Target, a DUF3237 domain-containing protein from Dehalococcoidia: MPGEFYIEGKKQQETLEQLRGEEPVTGSTVASWQLAEGEVAVIGETGKRFKIHDLTLSIHNLVGNQITIRLYKPVYGIERCCYEQIFDAGSDPPGLPVINGTWAIHDVLRVTLESNNAADNNRVVDYDYMLEAMS

Starting nanobody (VHH): EVQLVESGGGLVQAGGSLGLSCSASGLISEDHTSGWYRQAPGKQREFVARIGILGTLVYADTVKGRFTISRDNAKNTVYLQMNSLKPEDTAVYYCSSQYGYRDVYWGQGTLVTVSS

In silico complex, binder last:
């Protein structure tokens, strides 16, 4: 019977995805990662609100054993570092879940990376996240 | 304008120690990273050590275990303690600071010579 409804997990999951309006965003950036802190991505837009889900960086092209990833966002008009972690490209997974969950952001979220190894200069860093517009 | 001034360079015997300092003037309110780089004659500038915004310490593999970077925020000063020095550590050492993500400043450099 086409009239039978499943209110539990499967139907509920599909309804949530339709309501969220989430869009995948992927990209790649090249910089001299060892010479200076490099900008991987700028997420969002000044004057706008959004949610970001599950920001993942790929460092599979890097070889440094102290890869520093930072996040910045404006706090009372001044961009502040709100995340700083060190990773080892030789022992950590190449897919790094930098945000594992959901952040509600106004204005922009800036993602940066720097490396301790000159071999990482001019190598590609990839990123992947889900962006949800807020109404 | 931010200005960085290095001091503490000089001649030292292999196996010896030397402390460098880097004083900043004109500090702004933005978060910053500070670090040390070096350049030997005829070579490219190379990373030595960096202290992150939240105090995370990063070292080049060639100096890990021998060099220690530290920071005194009250004095706007960054230090590099160099121990177990080798002739290949001979270089001009440059202090750097990056304010926010984009404004990078450099000192004029201080020469460190390690003799055998």
């Amino acid at each position: 019977m086409p009239g039978e409804f499943y209110i539990e997990g499967k139907k509920q999951q599909e309804t949530l995805e339709q309501l969220r309006g989430e869009e995948p965003v992927t990209g790649s950036t090249v910089a001299s990662w060892q010479l200076a802190e490099g900008e991987v991505a700028v997420i969002g837009e000044t004057g706008k609100r959004f949610k970001i889900h599950d920001l993942t960086l790929s460092i599979h092209n890097l070889v440094g054993n102290q890869i520093t990833i930072r996040l910045y966002k404006p706090v009372y008009g001044i961009e502040r570092c709100c995340y700083e972690q060190i990773f080892d490209a030789g022992s950590d997974p190449p897919g790094l879940p930098v945000i594992n969950g959901t952040w509600a952001i106004h204005d922009v979220l800036r993602v940066t990376l720097e490396s301790n190894n000159a071999a990482d200069n001019n190598r590609v860093v990839d990123y992947d996240y889900m962006l949800e517009a807020m109404s | 304008e931010v200005q960085l001034v290095e001091s503490g360079g000089g001649l030292v015997q292999a196996g010896g120690s030397l402390g460098l300092s880097c004083s900043a003037s004109g500090l702004i309110s933005e978060d910053h990273t500070s670090g040390w780089y070096r350049q030997a004659p005829g070579k490219q500038r190379e990373f030595v050590a960096r202290i992150g915004i939240l105090g995370t310490l990063v070292y080049a593999d060639t100096v890990k275990g021998r060099f220690t970077i530290s920071r005194d925020n009250a004095k706007n000063t960054v230090y590099l303690q160099m121990n177990s020095l080798k002739p290949e550590d001979t270089a001009v050492y440059y202090c750097s600071s990056q304010y926010g993500y984009r404004d990078v400043y450099w000192g004029q450099g201080t020469l460190v010579t390690v003799s055998s």

The site lay across several target strands and their adjoining loops. It was rich in charge, with target E37, E39, E79, E84 and E114 mixed among R70, R80 and R110, while target L35, Y72, C81 and I86 offered less polar surface. In the starting complex, the nanobody's CDR1 met target R80 and C81, CDR2 reached target Q66, E84, E114 and N116, and CDR3 lay by target E37, E39 and R110. The framework leaned against the target loop carrying Q34 and L35.

All structures here were modeled, so every effect on binding is a prediction rather than a measurement. Numbering runs sequentially along each chain, without an antibody scheme, and residues not marked as the target's belong to the nanobody.

L54H+Y101G, in CDR2 and CDR3, was strongly favored by the calculation over the starting sequence and became the working design. L54 had rested against target E84 and hydrogen-bonded to it through the backbone, whereas H54 found no lasting partner. Y101 had bonded to target E39 and lain across target R110 and T112; G101 instead made a backbone hydrogen bond to target E37. Nearby, Y99 gained contact with target Y72 and hydrogen bonds to target E79, although S29 lost its bond to target R80 and I53 left target Y72. Removing the large ring may have let CDR3 settle differently, but neither swap was tested alone.

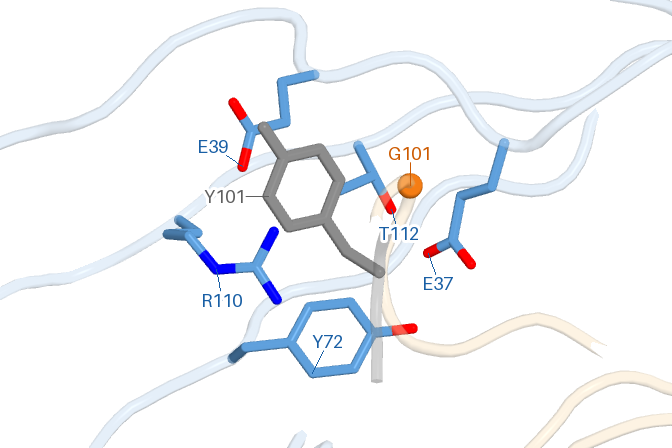
Y101G beside target E37, E39, Y72, R110 and T112, with the old side chain in gray, the new residue in orange and the target's residues in blue. Each close-up shows one of several predicted models, with close polar atoms joined by dashes; the text follows the consensus of the predictions, so the two can differ.

The calculation disfavored Y59L, at the end of CDR2. The backbone of Y59 had hydrogen-bonded to target Q66 and N116, but L59 only grazed them, and a new contact between H54 and target E84 did not make up for it. Leucine has the same backbone groups, so the side chain probably influenced how this stretch sat against the target.

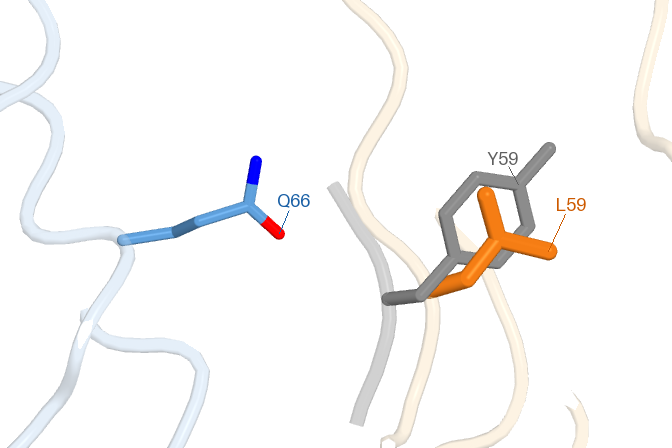
Y59L next to target Q66.

Q98R+G100E, both in CDR3, was strongly disfavored. Q98 had hydrogen-bonded to target E114 and the backbone of target E37, and the G100 backbone to target E37 and R110. Salt bridges took their place: R98 with target E37, E100 with target R80, and R102 with target E79. Meanwhile Y99 lost its contact with target Y72 and its bonds to target E79. The new charge pairs seem to have come at the cost of the loop's fit.

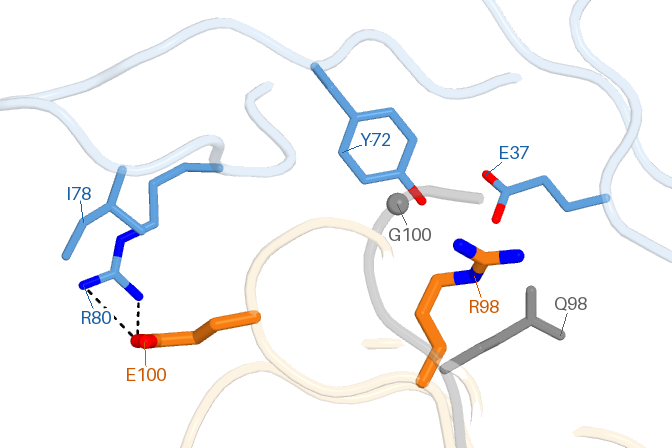
Q98R+G100E with target E37, Y72, I78 and R80, the old binder overlaid on the new pose.

The CDR2 pair I53F+L57I was neither favored nor disfavored, and was not kept. F53 lay against target C81 as isoleucine had, so the larger ring found no new partner. I57 lost the backbone hydrogen bond that L57 had made to target Q66, while R50 gained a bond to the backbone of target S115. These small changes may have offset each other.

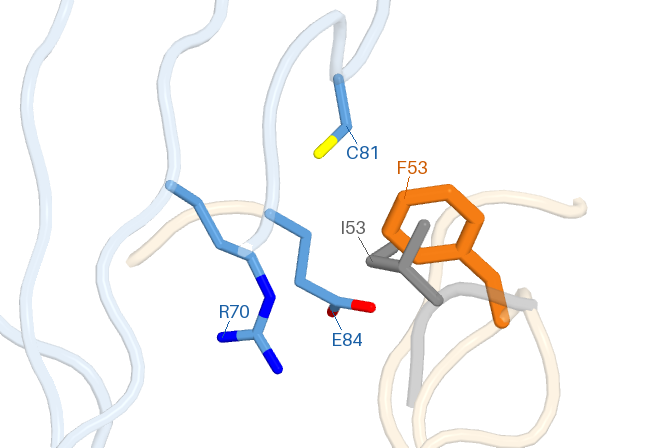
I53F among target R70, C81 and E84.

D31R+G101R, in CDR1 and CDR3, was heavily disfavored by the calculation. D31 had formed a salt bridge with target R80, and the G101 backbone had bonded to target E37. The variant could not be placed reliably on the target, so its contacts are unknown. Arginine at 31 would plausibly repel target R80, and at 101 it might crowd the loop.

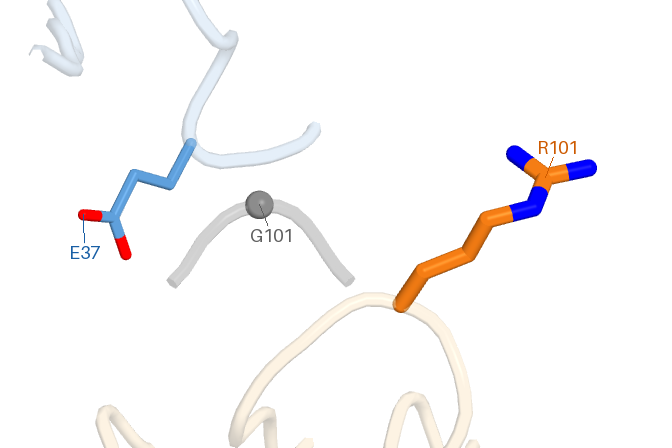
G101R near target E37, with the variant superimposed on the earlier design's pose.

The calculation strongly disfavored Y99A+G101W in CDR3. A99 gave up the tyrosine's contact with target Y72 and its hydrogen bonds to target E79. W101 spread over target E37, E39, Y72, E79, R110 and T112, yet framework Y37 lost its hold on target L35, and Q98 shifted its bond from the backbone of target E37 to the side chain. The tryptophan may have won its broad footprint by displacing the nanobody, though its effect cannot be separated from the loss of Y99.

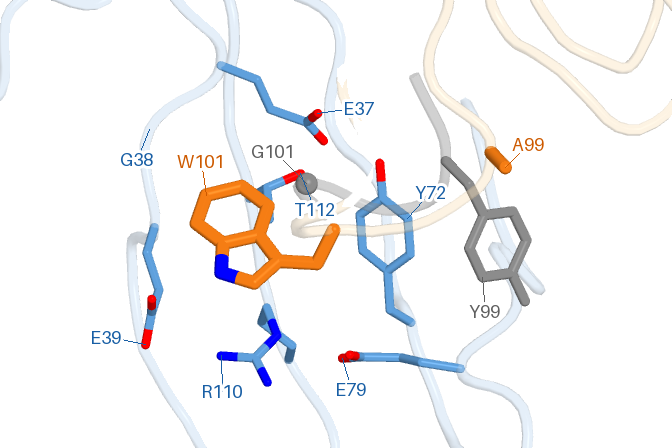
Y99A+G101W with target E37, G38, E39, Y72, E79, R110 and T112, the old binder overlaid on the new pose.

T33L in CDR1 came out about level with the working design, which kept its threonine. T33 had only skimmed target R70, and the longer leucine made fuller contact with it. Adding nonpolar surface against this charged residue brought no clear predicted gain.

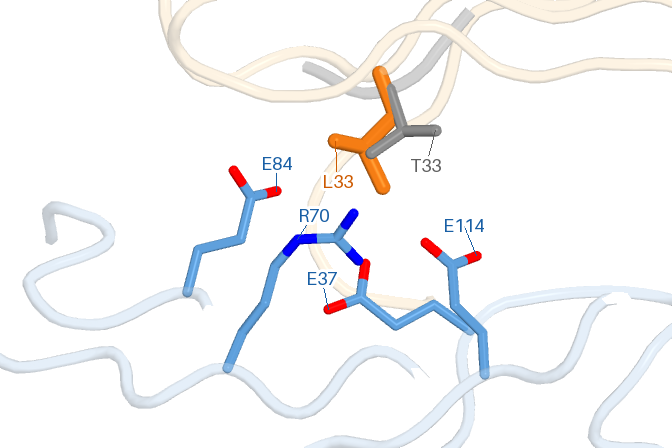
T33L amid target E37, R70, E84 and E114.

R50Y+V104M, in CDR2 and CDR3, was disfavored by a wide margin. R50 had sat against target E114 in a salt bridge, while V104 had been at the fringe, near target A36. Modeling gave no dependable arrangement for this complex. Loss of the salt bridge is the likelier cause, since tyrosine cannot supply the charge, but M104 may have contributed.

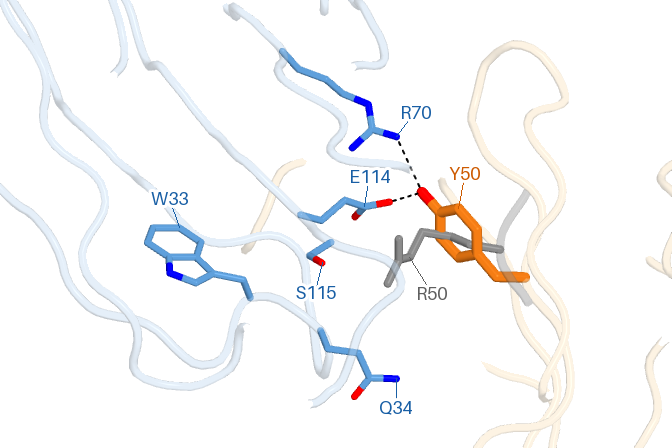
R50Y with target W33, Q34, R70, E114 and S115.

The single CDR3 swap G101S was strongly disfavored by the calculation. In place of glycine's backbone bond to target E37, serine touched target E37, G38 and E39 and hydrogen-bonded to target R110, while Y99 came away from target Y72. Even a small side chain was therefore costly here. This suggests that the loop depended on glycine's close approach or its unusual backbone freedom, which also fits the variants with tyrosine, arginine and tryptophan at 101.

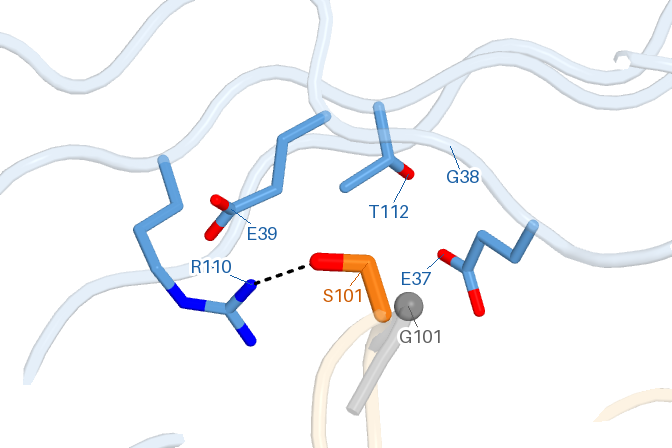
G101S beside target E37, G38, E39, R110 and T112.

The single CDR2 swap G52N was strongly favored and joined L54H+Y101G in the working design. G52 had scarcely reached target E84. Asparagine rested against that residue and hydrogen-bonded to target T68 and R70, although Q98 lost its bond to the backbone of target E37. A neutral amide can both donate and accept hydrogen bonds, which probably suited an unfilled space between oppositely charged target side chains.

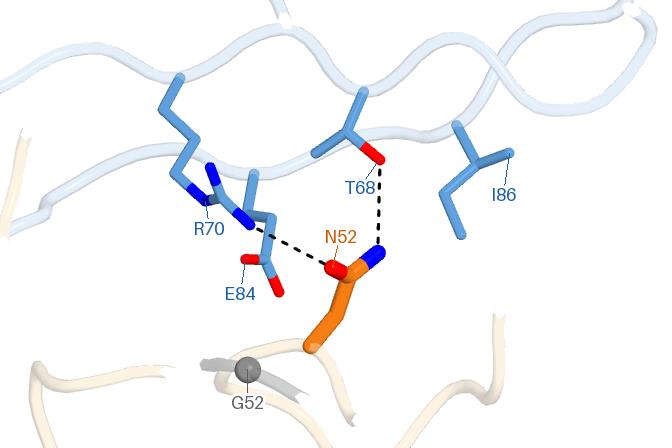
G52N among target T68, R70, E84 and I86.

Against this new working design, the calculation heavily disfavored Y59K+G100S, in CDR2 and CDR3. K59 preserved the backbone bonds to target Q66 and N116. The G100 backbone had bonded to target E37, Y72 and R110; S100 kept the first of these, leaned on target Y72 and reached target R110 with its side chain. R50 and Q98 gained hydrogen bonds, while N52 lost contact with target E84. The contacts do not readily explain so large a drop.

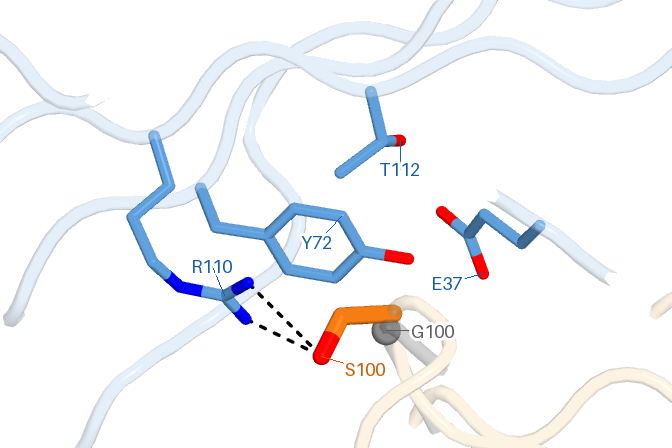
G100S with target E37, Y72, R110 and T112.

H54R+Y99F, in CDR2 and CDR3, was favored by the calculation, and both swaps were carried forward. With N52 present, H54 had been touching target E84 and hydrogen-bonding to it. R54 stayed there, with its side chain now bonded to the backbone of target E84, and its positive charge may have suited the acidic neighbor. F99 lost tyrosine's hydrogen bonds to target E79 but still lay against target Y72 and E79, suggesting that the ring mattered more than the hydroxyl. Either swap could have supplied the gain.

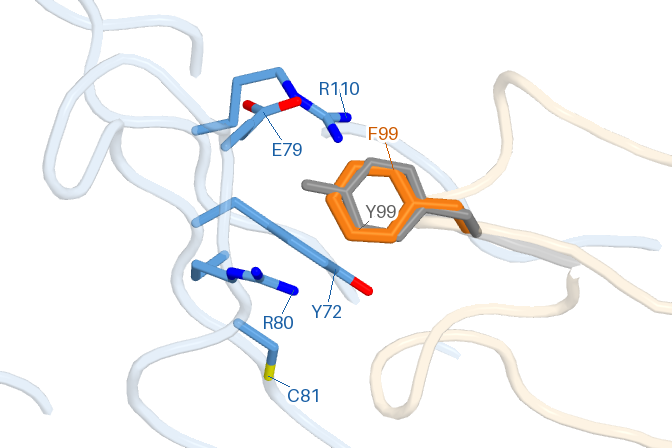
Y99F beside target Y72, E79, R80, C81 and R110.

R50I+R102E, in CDR2 and CDR3, was strongly disfavored. R50 had made a hydrogen bond to target T68 and a salt bridge with target E114, and the shorter, nonpolar isoleucine made neither. R102 had paired with target E39, whereas E102 sat near the like charge of target E79. Framework Q44 and K64 also lost their contacts with target L35 and N65, respectively. Although R50 had been close to target R70, and R102 to target R110, their salt bridges apparently outweighed that repulsion.

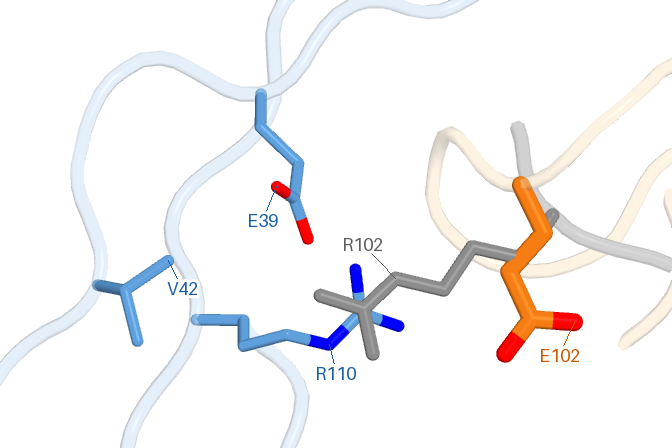
R102E near target E39, V42 and R110.

The calculation disfavored D31E+I53M, in CDR1 and CDR2, by a large margin. E31 retained the salt bridge with target R80 but lost aspartate's contact with target C81, including a hydrogen bond to its backbone. I53 had nestled against target C81 and E84, with a backbone bond to the latter, while M53 held no stable contact. R50 also lost its bond to target T68, despite new bonds elsewhere. Both swaps conserved chemical class, so length and shape probably mattered around target C81.

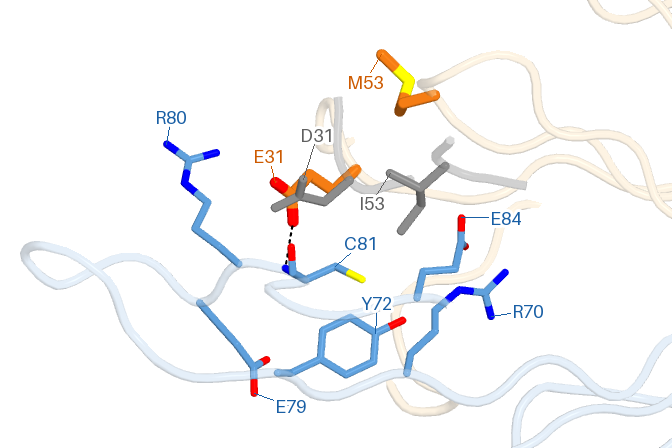
D31E+I53M with target R70, Y72, E79, R80, C81 and E84.

D31S+T33D, which moved a negative charge along CDR1, was heavily disfavored. S31 lost aspartate's grip on target R80 and C81. D33 formed a salt bridge with target R70 but lay close to target E37, E84 and E114. N52 traded its bonds to target T68 and R70 for one to target E84, and R50 let go of target T68. The relocated charge probably met repulsion and disturbed the CDR2 hydrogen bonds, on top of the loss at 31.

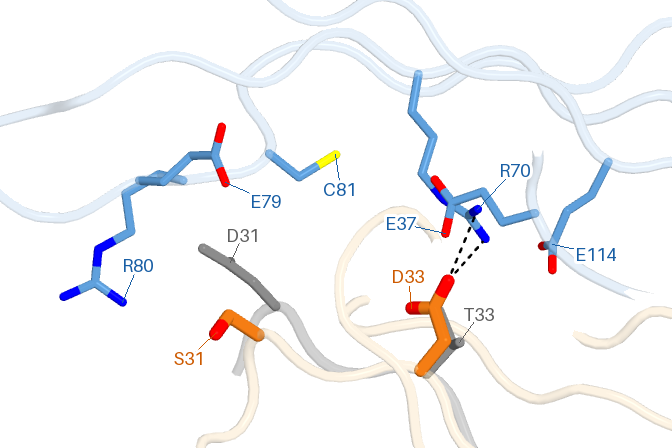
D31S+T33D among target E37, R70, E79, R80, C81 and E114.

The best design overall carried G52N+L54R+Y99F+Y101G. The calculation strongly favored it over the starting nanobody, and its interface was predicted with confidence.

Final sequence: EVQLVESGGGLVQAGGSLGLSCSASGLISEDHTSGWYRQAPGKQREFVARINIRGTLVYADTVKGRFTISRDNAKNTVYLQMNSLKPEDTAVYYCSSQFGGRDVYWGQGTLVTVSS

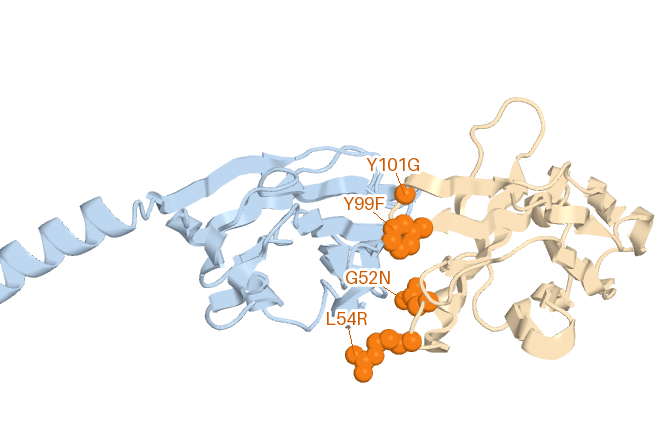
The whole final complex, with the target in pale blue, the nanobody in pale orange and the side chains that differ from the start as orange spheres.

Against this target, the predictions favor well-placed charges: D31 against target R80 and the backbone of target C81, R50 against target E114, and R102 against target E39. These were changed only in paired swaps, so their individual weights are uncertain. In CDR2, the clearest preference is for asparagine over glycine at 52, where it bonds to target T68 and R70. It is joined by a hydrophobic residue such as I53 on target C81, R54 beside target E84, and Y59 with its backbone bonded to target Q66 and N116. In CDR3, the predictions favor an aromatic ring at 99 against target Y72 and E79, followed by glycines at 100 and 101 that bring the backbone to target E37, with the firmer evidence at 101. Framework Y37 and F47 complete the interface at target L35, Q34 and N116.

The predictions argue against a side chain at 101 and leucine at 59 and, from paired swaps, against replacing D31, R50 or G100 or putting an acid at 33. Extra salt bridges or a broader footprint were not enough when they came with the loss of existing backbone bonds and ring contacts.